A phenylalanine in a loop of the target, a TfoX N-terminal domain-containing protein, was the landmark of this site. The starting antibody Fv cupped it with side chains from VH. Every structure and binding outcome described here came from computation, and none was measured.

Target sequence: MNEFTDYLHEVFELFGPITIRRMFDGYTVYHQGIPVGIVYDETLFLKADAETRKHFESLELPQFTYQKKEKTIGLPYFQAPDFVLEDRHKAALWMRRAYEAGLRSKPKNKR

Starting Fv: VH: EVQLVQSGAEVKKPGESLKISCRGSGYDVALVVTGWVRQMPGKGLEWMGIILLSSSDTRYSPSFQGQVTISADKSINTAYLQWSSLKASDTAMYYCARFPLFPLTSDDYEYYWGQGTLVTVSS VL: DIQMTQSPSSLSASVGDRVTITCRASQSVSTFLNWYQQKPGKTPKLLIYAASILQSGVPSRFSGSGSGTDFTLTISSLQPEDFATYYCQQDSQDNYYSFGQGTKVEIK

Backbone model:
Amino acid sequence: MNEFTDYLHEVFELFGPITIRRMFDGYTVYHQGIPVGIVYDETLFLKADAETRKHFESLELPQFTYQKKEKTIGLPYFQAPDFVLEDRHKAALWMRRAYEAGLRSKPKNKR
Amino acid sequence: EVQLVQSGAEVKKPGESLKISCRGSGYDVALVVTGWVRQMPGKGLEWMGIILLSSSDTRYSPSFQGQVTISADKSINTAYLQWSSLKASDTAMYYCARFPLFPLTSDDYEYYWGQGTLVTVSS
Amino acid sequence: DIQMTQSPSSLSASVGDRVTITCRASQSVSTFLNWYQQKPGKTPKLLIYAASILQSGVPSRFSGSGSGTDFTLTISSLQPEDFATYYCQQDSQDNYYSFGQGTKVEIK
């Protein structure tokens, strides 16, 4: 872990517990086993879906993307607004949206 | 569809070098992690290490640090497992497995396995 | 180094039985615990990831539970095709993944 990812536990204290798994220079943020965010290059991205992406797009926040040959591929994660890192109540709101997006995306045959 | 194809079975003598390969299709190497797993005859599965193909950054399990070299050639979507000097105790089945650096969807954890490469080292 | 210890190392059970396999980690792995099935001559198959999440296409008779150091795989009603060896595996850090030693399930 690093100083930024350790700080995320404090950022989301009003939301609830998170767990963070490192893999190389990337981190995945979980709540109760559900992916809710990623960290890359010390930038936090939050899980989004069709219901919640409007909140990021209205603030012109970028989607996490990568290059595959000549194509840009987007993951369902958008950069968190800066105020999420500074306001515990807004952090809880935005992470709840991420968690709910993650829940809507759960595998269908889990029952 | 993602497919992982490993190089063919090898019969070697102690002291010889060997490099086996795991080539993938259907995935972008920039976000793909490849791991190597050993299974000795009649034994369980052992993780050897992992590599991020895009950067060639590697992590070895403690038992395998300094014993093997894991490398990649991202231009052909291929990872390698290499020995400078084989021992009879290296006789095993070797699997590669691939998974994304980040979850691509929240539906499944996308793991893919190669068919295995049998390595036999005997005098 | 994180040691994973499975119990039992083998078991025999009848079709329809409830089977429970446990896995203990030498230190906390949070929920980063996977379960694999391997049949003779075949590649390992992921059954459960993140301790309790069923992989797509895996029958619902398989379930996982636990967090921290103690984990359980349960097969609610054993079927003939469940004859296999089962492995737990932790992936909590990128510096070392580890498997349990395996549990062989034999059908009576």

Numbering runs sequentially along each chain, not by an antibody scheme. Binder residues carry the prefix VH or VL, and unprefixed residues are the target's. The phenylalanine, F24, lay against VH V33, VH I50, VH L52, VH D57 and VH R59. CDR-H3 covered the neighboring M23 and a hydrophobic patch around I38, while CDR-L3 met R21 and R22. Each variant was built on, and compared with, the best design at that point, called the parent sequence.

The first substitution, VL Q93N, shortened a CDR-L3 glutamine that only grazed R22. The predicted binding verdict was favorable, and the substitution entered the parent sequence. The asparagine made no steady contact with the target, so the contacts did not explain the gain.

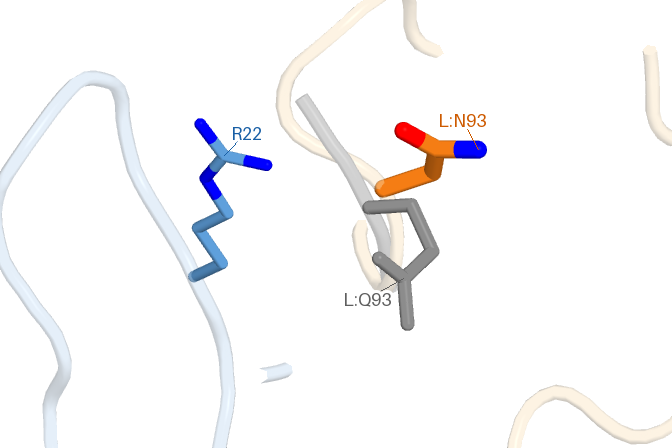
VL Q93N is shown near R22, with the old side chain in gray, the new one in orange and the target residue in blue. Dashes in these pictures mark polar contacts in a single prediction; only those that persist from model to model count as bonds in the text.

VL S30Y put an aromatic ring in CDR-L1, where the serine had just brushed T19. In the model, this appeared to leave the Fv worse at binding, and it was not kept. The tyrosine rested against T19 and VL D91 gained a backbone hydrogen bond to R21, but VH D28 lost a salt bridge to K68. The added contact may not have repaid the cost of accommodating the ring.

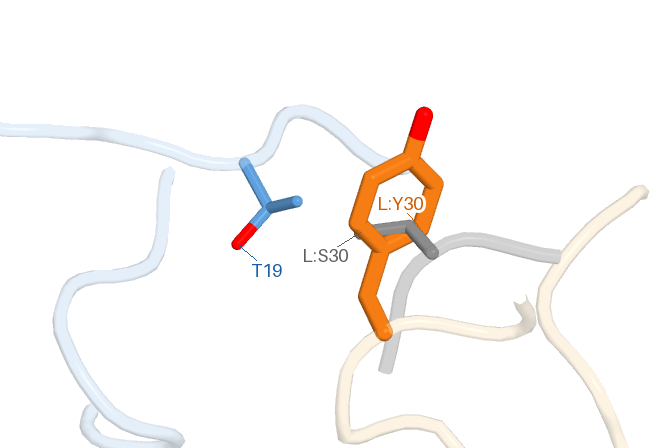
VL S30Y is shown beside target T19.

The next variant combined VH D28Y, VH L52F and VL Y97W. The CDR-H1 aspartate had formed a salt bridge with K68, the CDR-H2 leucine had lain against F24, and the CDR-L3 tyrosine had skimmed M23. When these were modeled, the complex was destabilized, and the parent sequence stood. VH F52 still met F24 and VL W97 leaned on M23, but VH Y28 held K68 only through a backbone hydrogen bond. Losing the charge pair may have mattered, although no substitution was isolated.

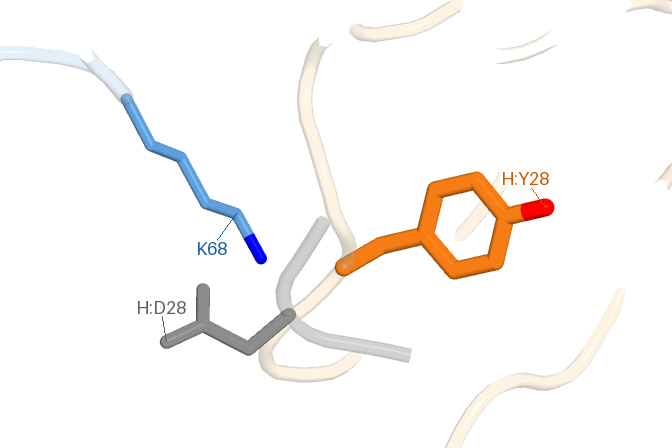
VH D28Y is shown with target K68.

VH L52V, made alone, shortened the leucine next to F24. As a result, a large amount of predicted affinity was lost, and the variant was dropped. Valine still touched F24, so the contacts offered no clear explanation. Its shorter, beta-branched side chain may have fitted the ring less closely.

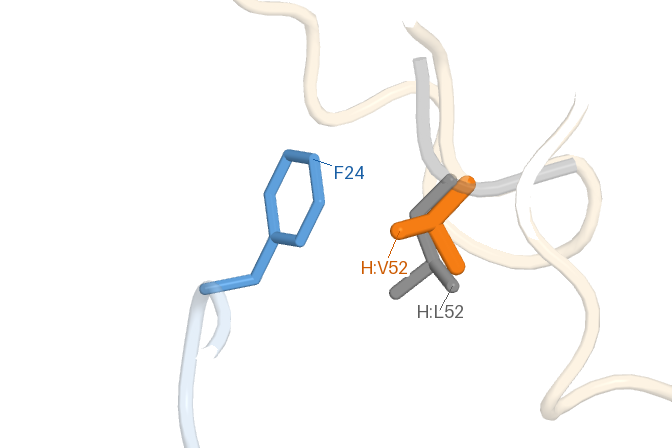
VH L52V is shown with target F24.

VH S106I was then paired with VL S30Y. The CDR-H3 serine had touched I34 and made hydrogen bonds with G102 and S105, while the VL serine had lightly met T19. Were the binder to take on both, the prediction ran, binding would suffer, so the pair was set aside. The isoleucine traded those hydrogen bonds for nonpolar contact along I34, K106 and P107, and the tyrosine again reached T19. Because VL S30Y had been unfavorable alone, the isoleucine could not be blamed.

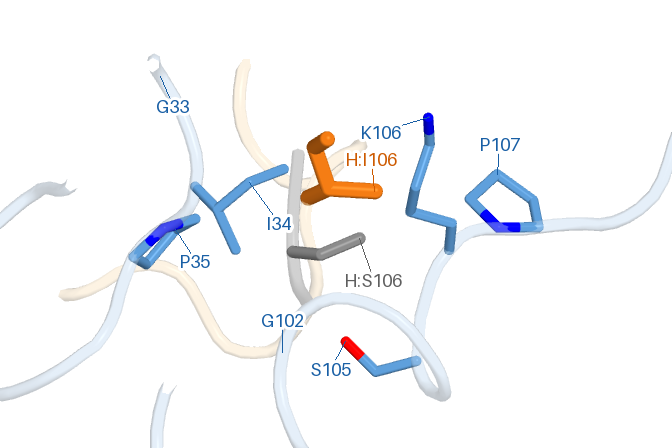
VH S106I is shown among target G33, I34, P35, G102, S105, K106 and P107.

VH L104T and VH E110I in CDR-H3 came together with VL S92P in CDR-L3. The leucine had made glancing contact with K47, L75, P76 and S105, the glutamate had no steady partner, and the serine had grazed R21. The computed verdict on binding was favorable, and all three were carried forward. VH T104 settled against P76 and made a backbone hydrogen bond to K47. VL P92 touched M23 and, like VL D91, made a backbone hydrogen bond to R21, while VL N93 now bonded to the backbone of R22. Proline restricts the backbone and may have held CDR-L3 in a shape suited to this strand, but the credit could not be divided.

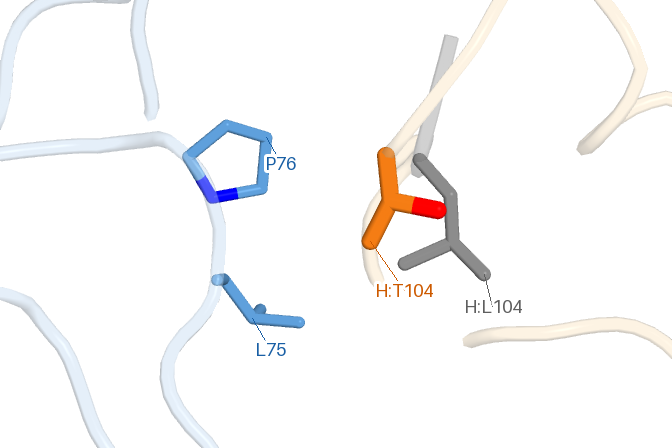
VH L104T is shown with target L75 and P76.

VH S106E and VL N93E each added a negative charge. The serine by now only skirted S105, K106 and P107, whereas the asparagine lay against R21 and bonded to the R22 backbone. In the model, the pair appeared to weaken binding, and neither was kept. VH E106 found no steady partner, VL E93 scarcely reached the arginines, and the VH T104 bond to K47 disappeared. Placing acids near basic residues apparently did not make up for specific hydrogen bonds.

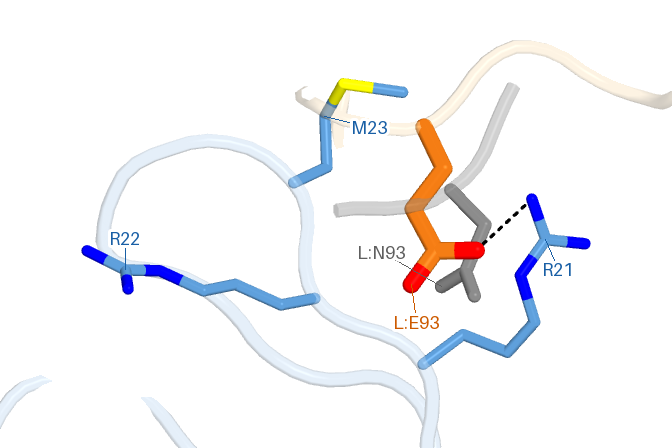
VL N93E is shown with target R21, R22 and M23.

Another variant carried VH G26T, VH L101V and VH S106Y. The CDR-H1 glycine had no steady contact, the CDR-H3 leucine rested on M23, and the serine brushed S105 through P107. Modeling them gave a less stable complex, leaving the parent sequence unchanged. VH T26 stayed unengaged, VH V101 kept M23, and VH Y106 spread over I34, K106 and P107, while VH D28 lost touch with K68. These contacts did not single out a cause.

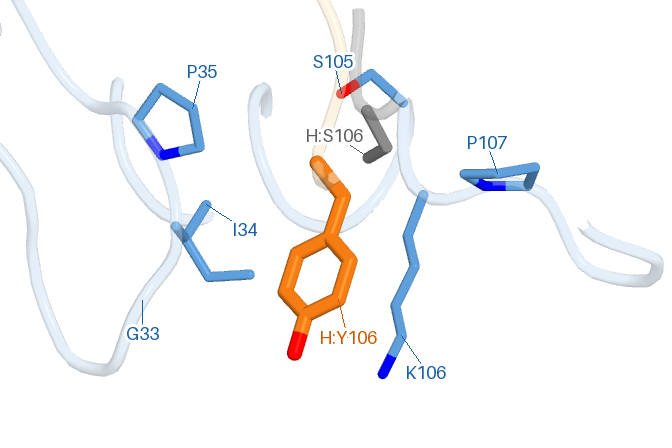
VH S106Y is shown among target G33, I34, P35, S105, K106 and P107.

VH D28Y and VL D94Y replaced two aspartates with tyrosines. The first had lain against Y66 and K68, and the second had shared a backbone-to-backbone hydrogen bond with R22. Predicted affinity fell sharply as a result, and the variant was discarded. VH Y28 hardly met K68, VL Y94 lay against R21, and both VL D91 and VL P92 lost their backbone bonds to that arginine. A disturbed CDR-L3 and the removal of acids near basic residues were both plausible causes.

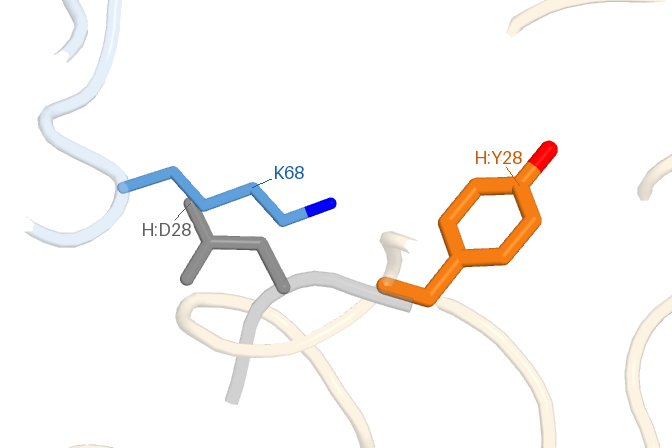
VH D28Y is shown near target K68, with the old binder laid onto the new pose.

VH G26D, VH S106Q and VL D94E changed the unengaged glycine, the serine loosely beside S105 through P107, and the aspartate bonded to the R22 backbone. Adopting them would be expected to cost binding, so the parent sequence was retained. VH D26 reached K69, VH Q106 bonded to the S105 backbone, and VL E94 formed a salt bridge with R22. However, VH T104 lost its bond to K47 and VL P92 let go of R21 and M23, which may have outweighed those gains.

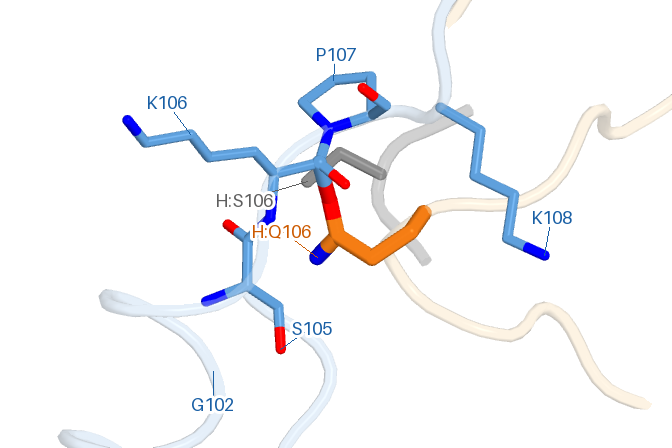
VH S106Q is shown with target G102, S105, K106, P107 and K108.

VH F102L, VH P103N and VH S106R all fell in CDR-H3. The phenylalanine had spanned target G26, I38, Y40, F64 and L75. The proline had touched T28 and P35 and made a backbone hydrogen bond to Y77, and the serine had sat loosely by S105. Here the predicted verdict was strongly unfavorable, and nothing was kept. VH L102 retained only I38, the other new side chains made faint contact, and VH T104 came away from K47 and P76. Poorer filling of the hydrophobic patch was the likely reason, though the substitutions were not tested separately.

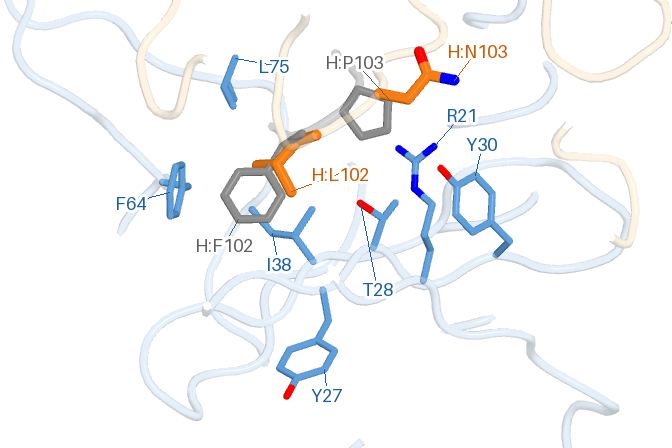
VH F102L and VH P103N are shown with target R21, Y27, T28, Y30, I38, F64 and L75.

VH S106I returned, this time with VL N95D. The serine had only weak contact with S105 through P107, and the CDR-L3 asparagine bonded to the F24 backbone. In the model, the pair appeared to leave the Fv better at binding, and both joined the parent sequence. VL D95 kept the F24 bond and added a salt bridge to R22, VH I106 lay against I34, and VH D107 bonded to the backbones of K108 and N109. These gains presumably outweighed losing the VL D91 salt bridge to R21 and the VH P103 contact with P35, but neither substitution could be credited alone.

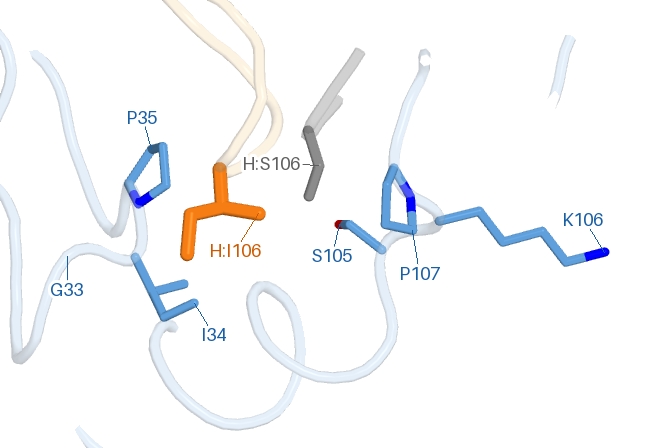
VH S106I is shown with target G33, I34, P35, S105, K106 and P107.

VH Y109D replaced a CDR-H3 tyrosine that had no steady contact with the target. When it was modeled, the complex was greatly destabilized, and the substitution was rejected. The aspartate found no partner either, but the pose shifted: VH T104 and VH I106 lost their contacts, and VH R59 came close to the like-charged R22. The tyrosine may have supported the loop from within the Fv.

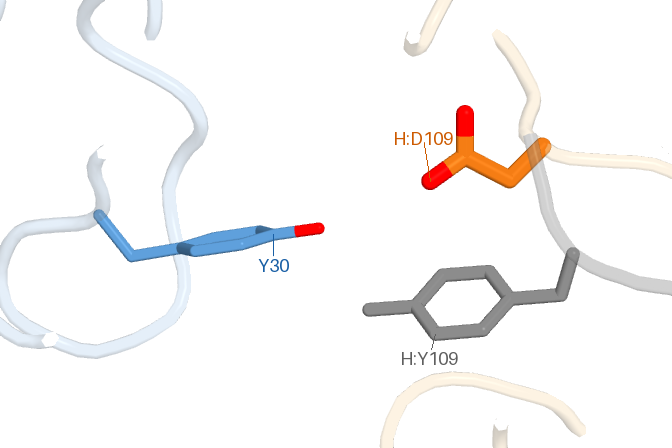
VH Y109D is shown near target Y30, with the old binder laid onto the new pose.

VH Y109D was next combined with VL S30Y and, in CDR-L3, VL Y96K. None of the old residues steadily touched the target. Much of the computed affinity was lost as a result, and the parent sequence stayed. VH D109 formed a salt bridge with R21, VL Y30 met T19 and VL K96 remained unengaged, while VH D107 released K108 and N109. The salt bridge apparently could not replace whatever support the VH tyrosine had given.

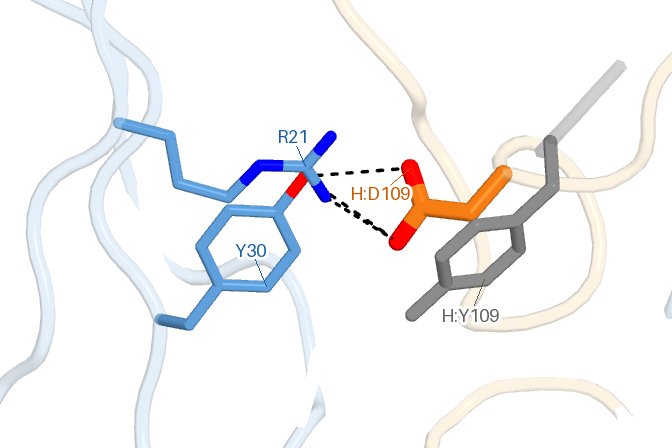
VH Y109D is shown with target R21 and Y30.

A related variant carried just VH Y109D and VL S30Y, again at positions without steady contacts. Were the binder to take on this pair, the predicted result would be a large loss of binding, so it was not adopted. VL Y30 touched T19, VH D109 had no partner, and the pose shifted, parting VH T104 from K47 and P76. The resemblance to VH Y109D alone suggested the same cause.

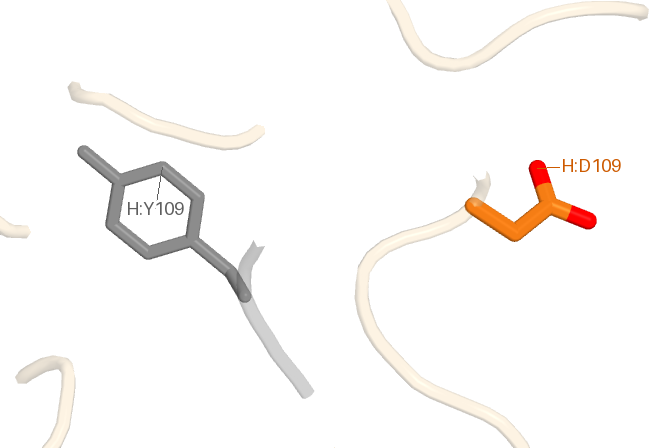
VH Y109D is shown with the old binder laid onto the new pose and no target residue close enough to draw.

VL S30Y and VL Y96K were also made as a pair, replacing a serine and a tyrosine that lacked steady target partners. The modeled verdict was unfavorable, and they were left out. VL Y30 rested on T19 and the lysine made no steady contact. VL D91 exchanged its backbone bond to R21 for a salt bridge, and VH D107 lost its bond to N109. The loss was milder than when VH Y109D was included, consistent with a supporting role for VH Y109.

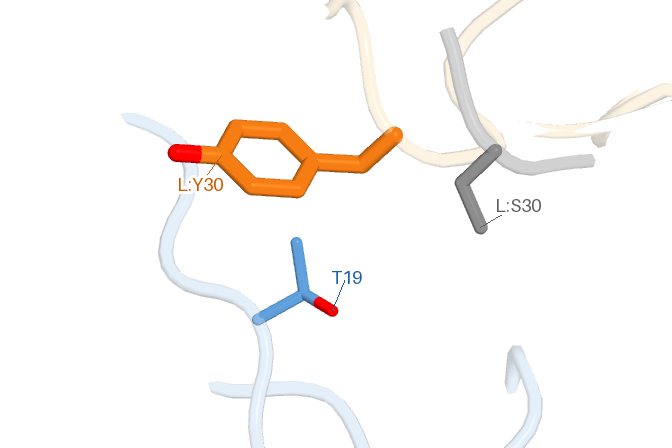
VL S30Y is shown next to target T19.

The best design overall carried VH L104T, VH S106I, VH E110I, VL S92P, VL Q93N and VL N95D. It was predicted to bind far better than the starting Fv, with a confidently modeled interface.

Final Fv: VH: EVQLVQSGAEVKKPGESLKISCRGSGYDVALVVTGWVRQMPGKGLEWMGIILLSSSDTRYSPSFQGQVTISADKSINTAYLQWSSLKASDTAMYYCARFPLFPTTIDDYIYYWGQGTLVTVSS VL: DIQMTQSPSSLSASVGDRVTITCRASQSVSTFLNWYQQKPGKTPKLLIYAASILQSGVPSRFSGSGSGTDFTLTISSLQPEDFATYYCQQDPNDDYYSFGQGTKVEIK

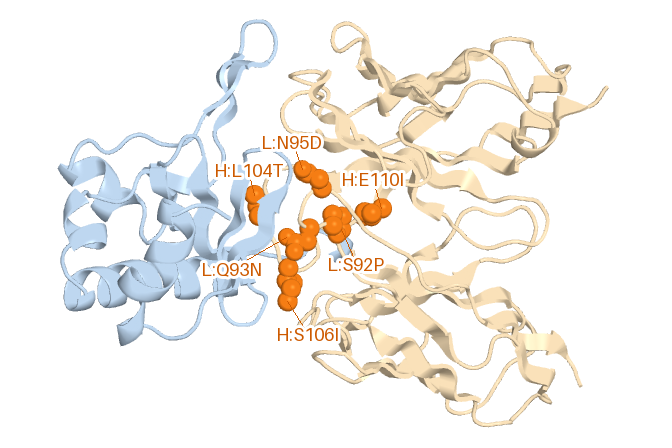
The whole final complex is shown with the target in pale blue, the binder in pale orange and the side chains that differ from the start as orange spheres.

The predictions favored a hydrophobic center: leucine at VH 52 beside F24, VH F99 and VH L101 over M23, and the ring of VH F102 across the I38 patch with VH P103 next to it. Further along CDR-H3, they favored threonine at VH 104 by P76 and isoleucine at VH 106 by I34, followed by aspartates facing K108. In CDR-L3, they favored hydrogen bonding along R21 through F24, with proline at VL 92, asparagine at VL 93, and aspartates at VL 94 and VL 95 paired with R22. Of the retained substitutions, only VL Q93N was tested alone.

The predictions went against valine at VH 52, aspartate in place of VH Y109, every variant containing VL S30Y, and the combinations that replaced VH D28, VH F102 or VL D94. A new aromatic contact or salt bridge was not enough to improve predicted binding when the backbone hydrogen bonds of VH T104 or VL P92 were lost along the way.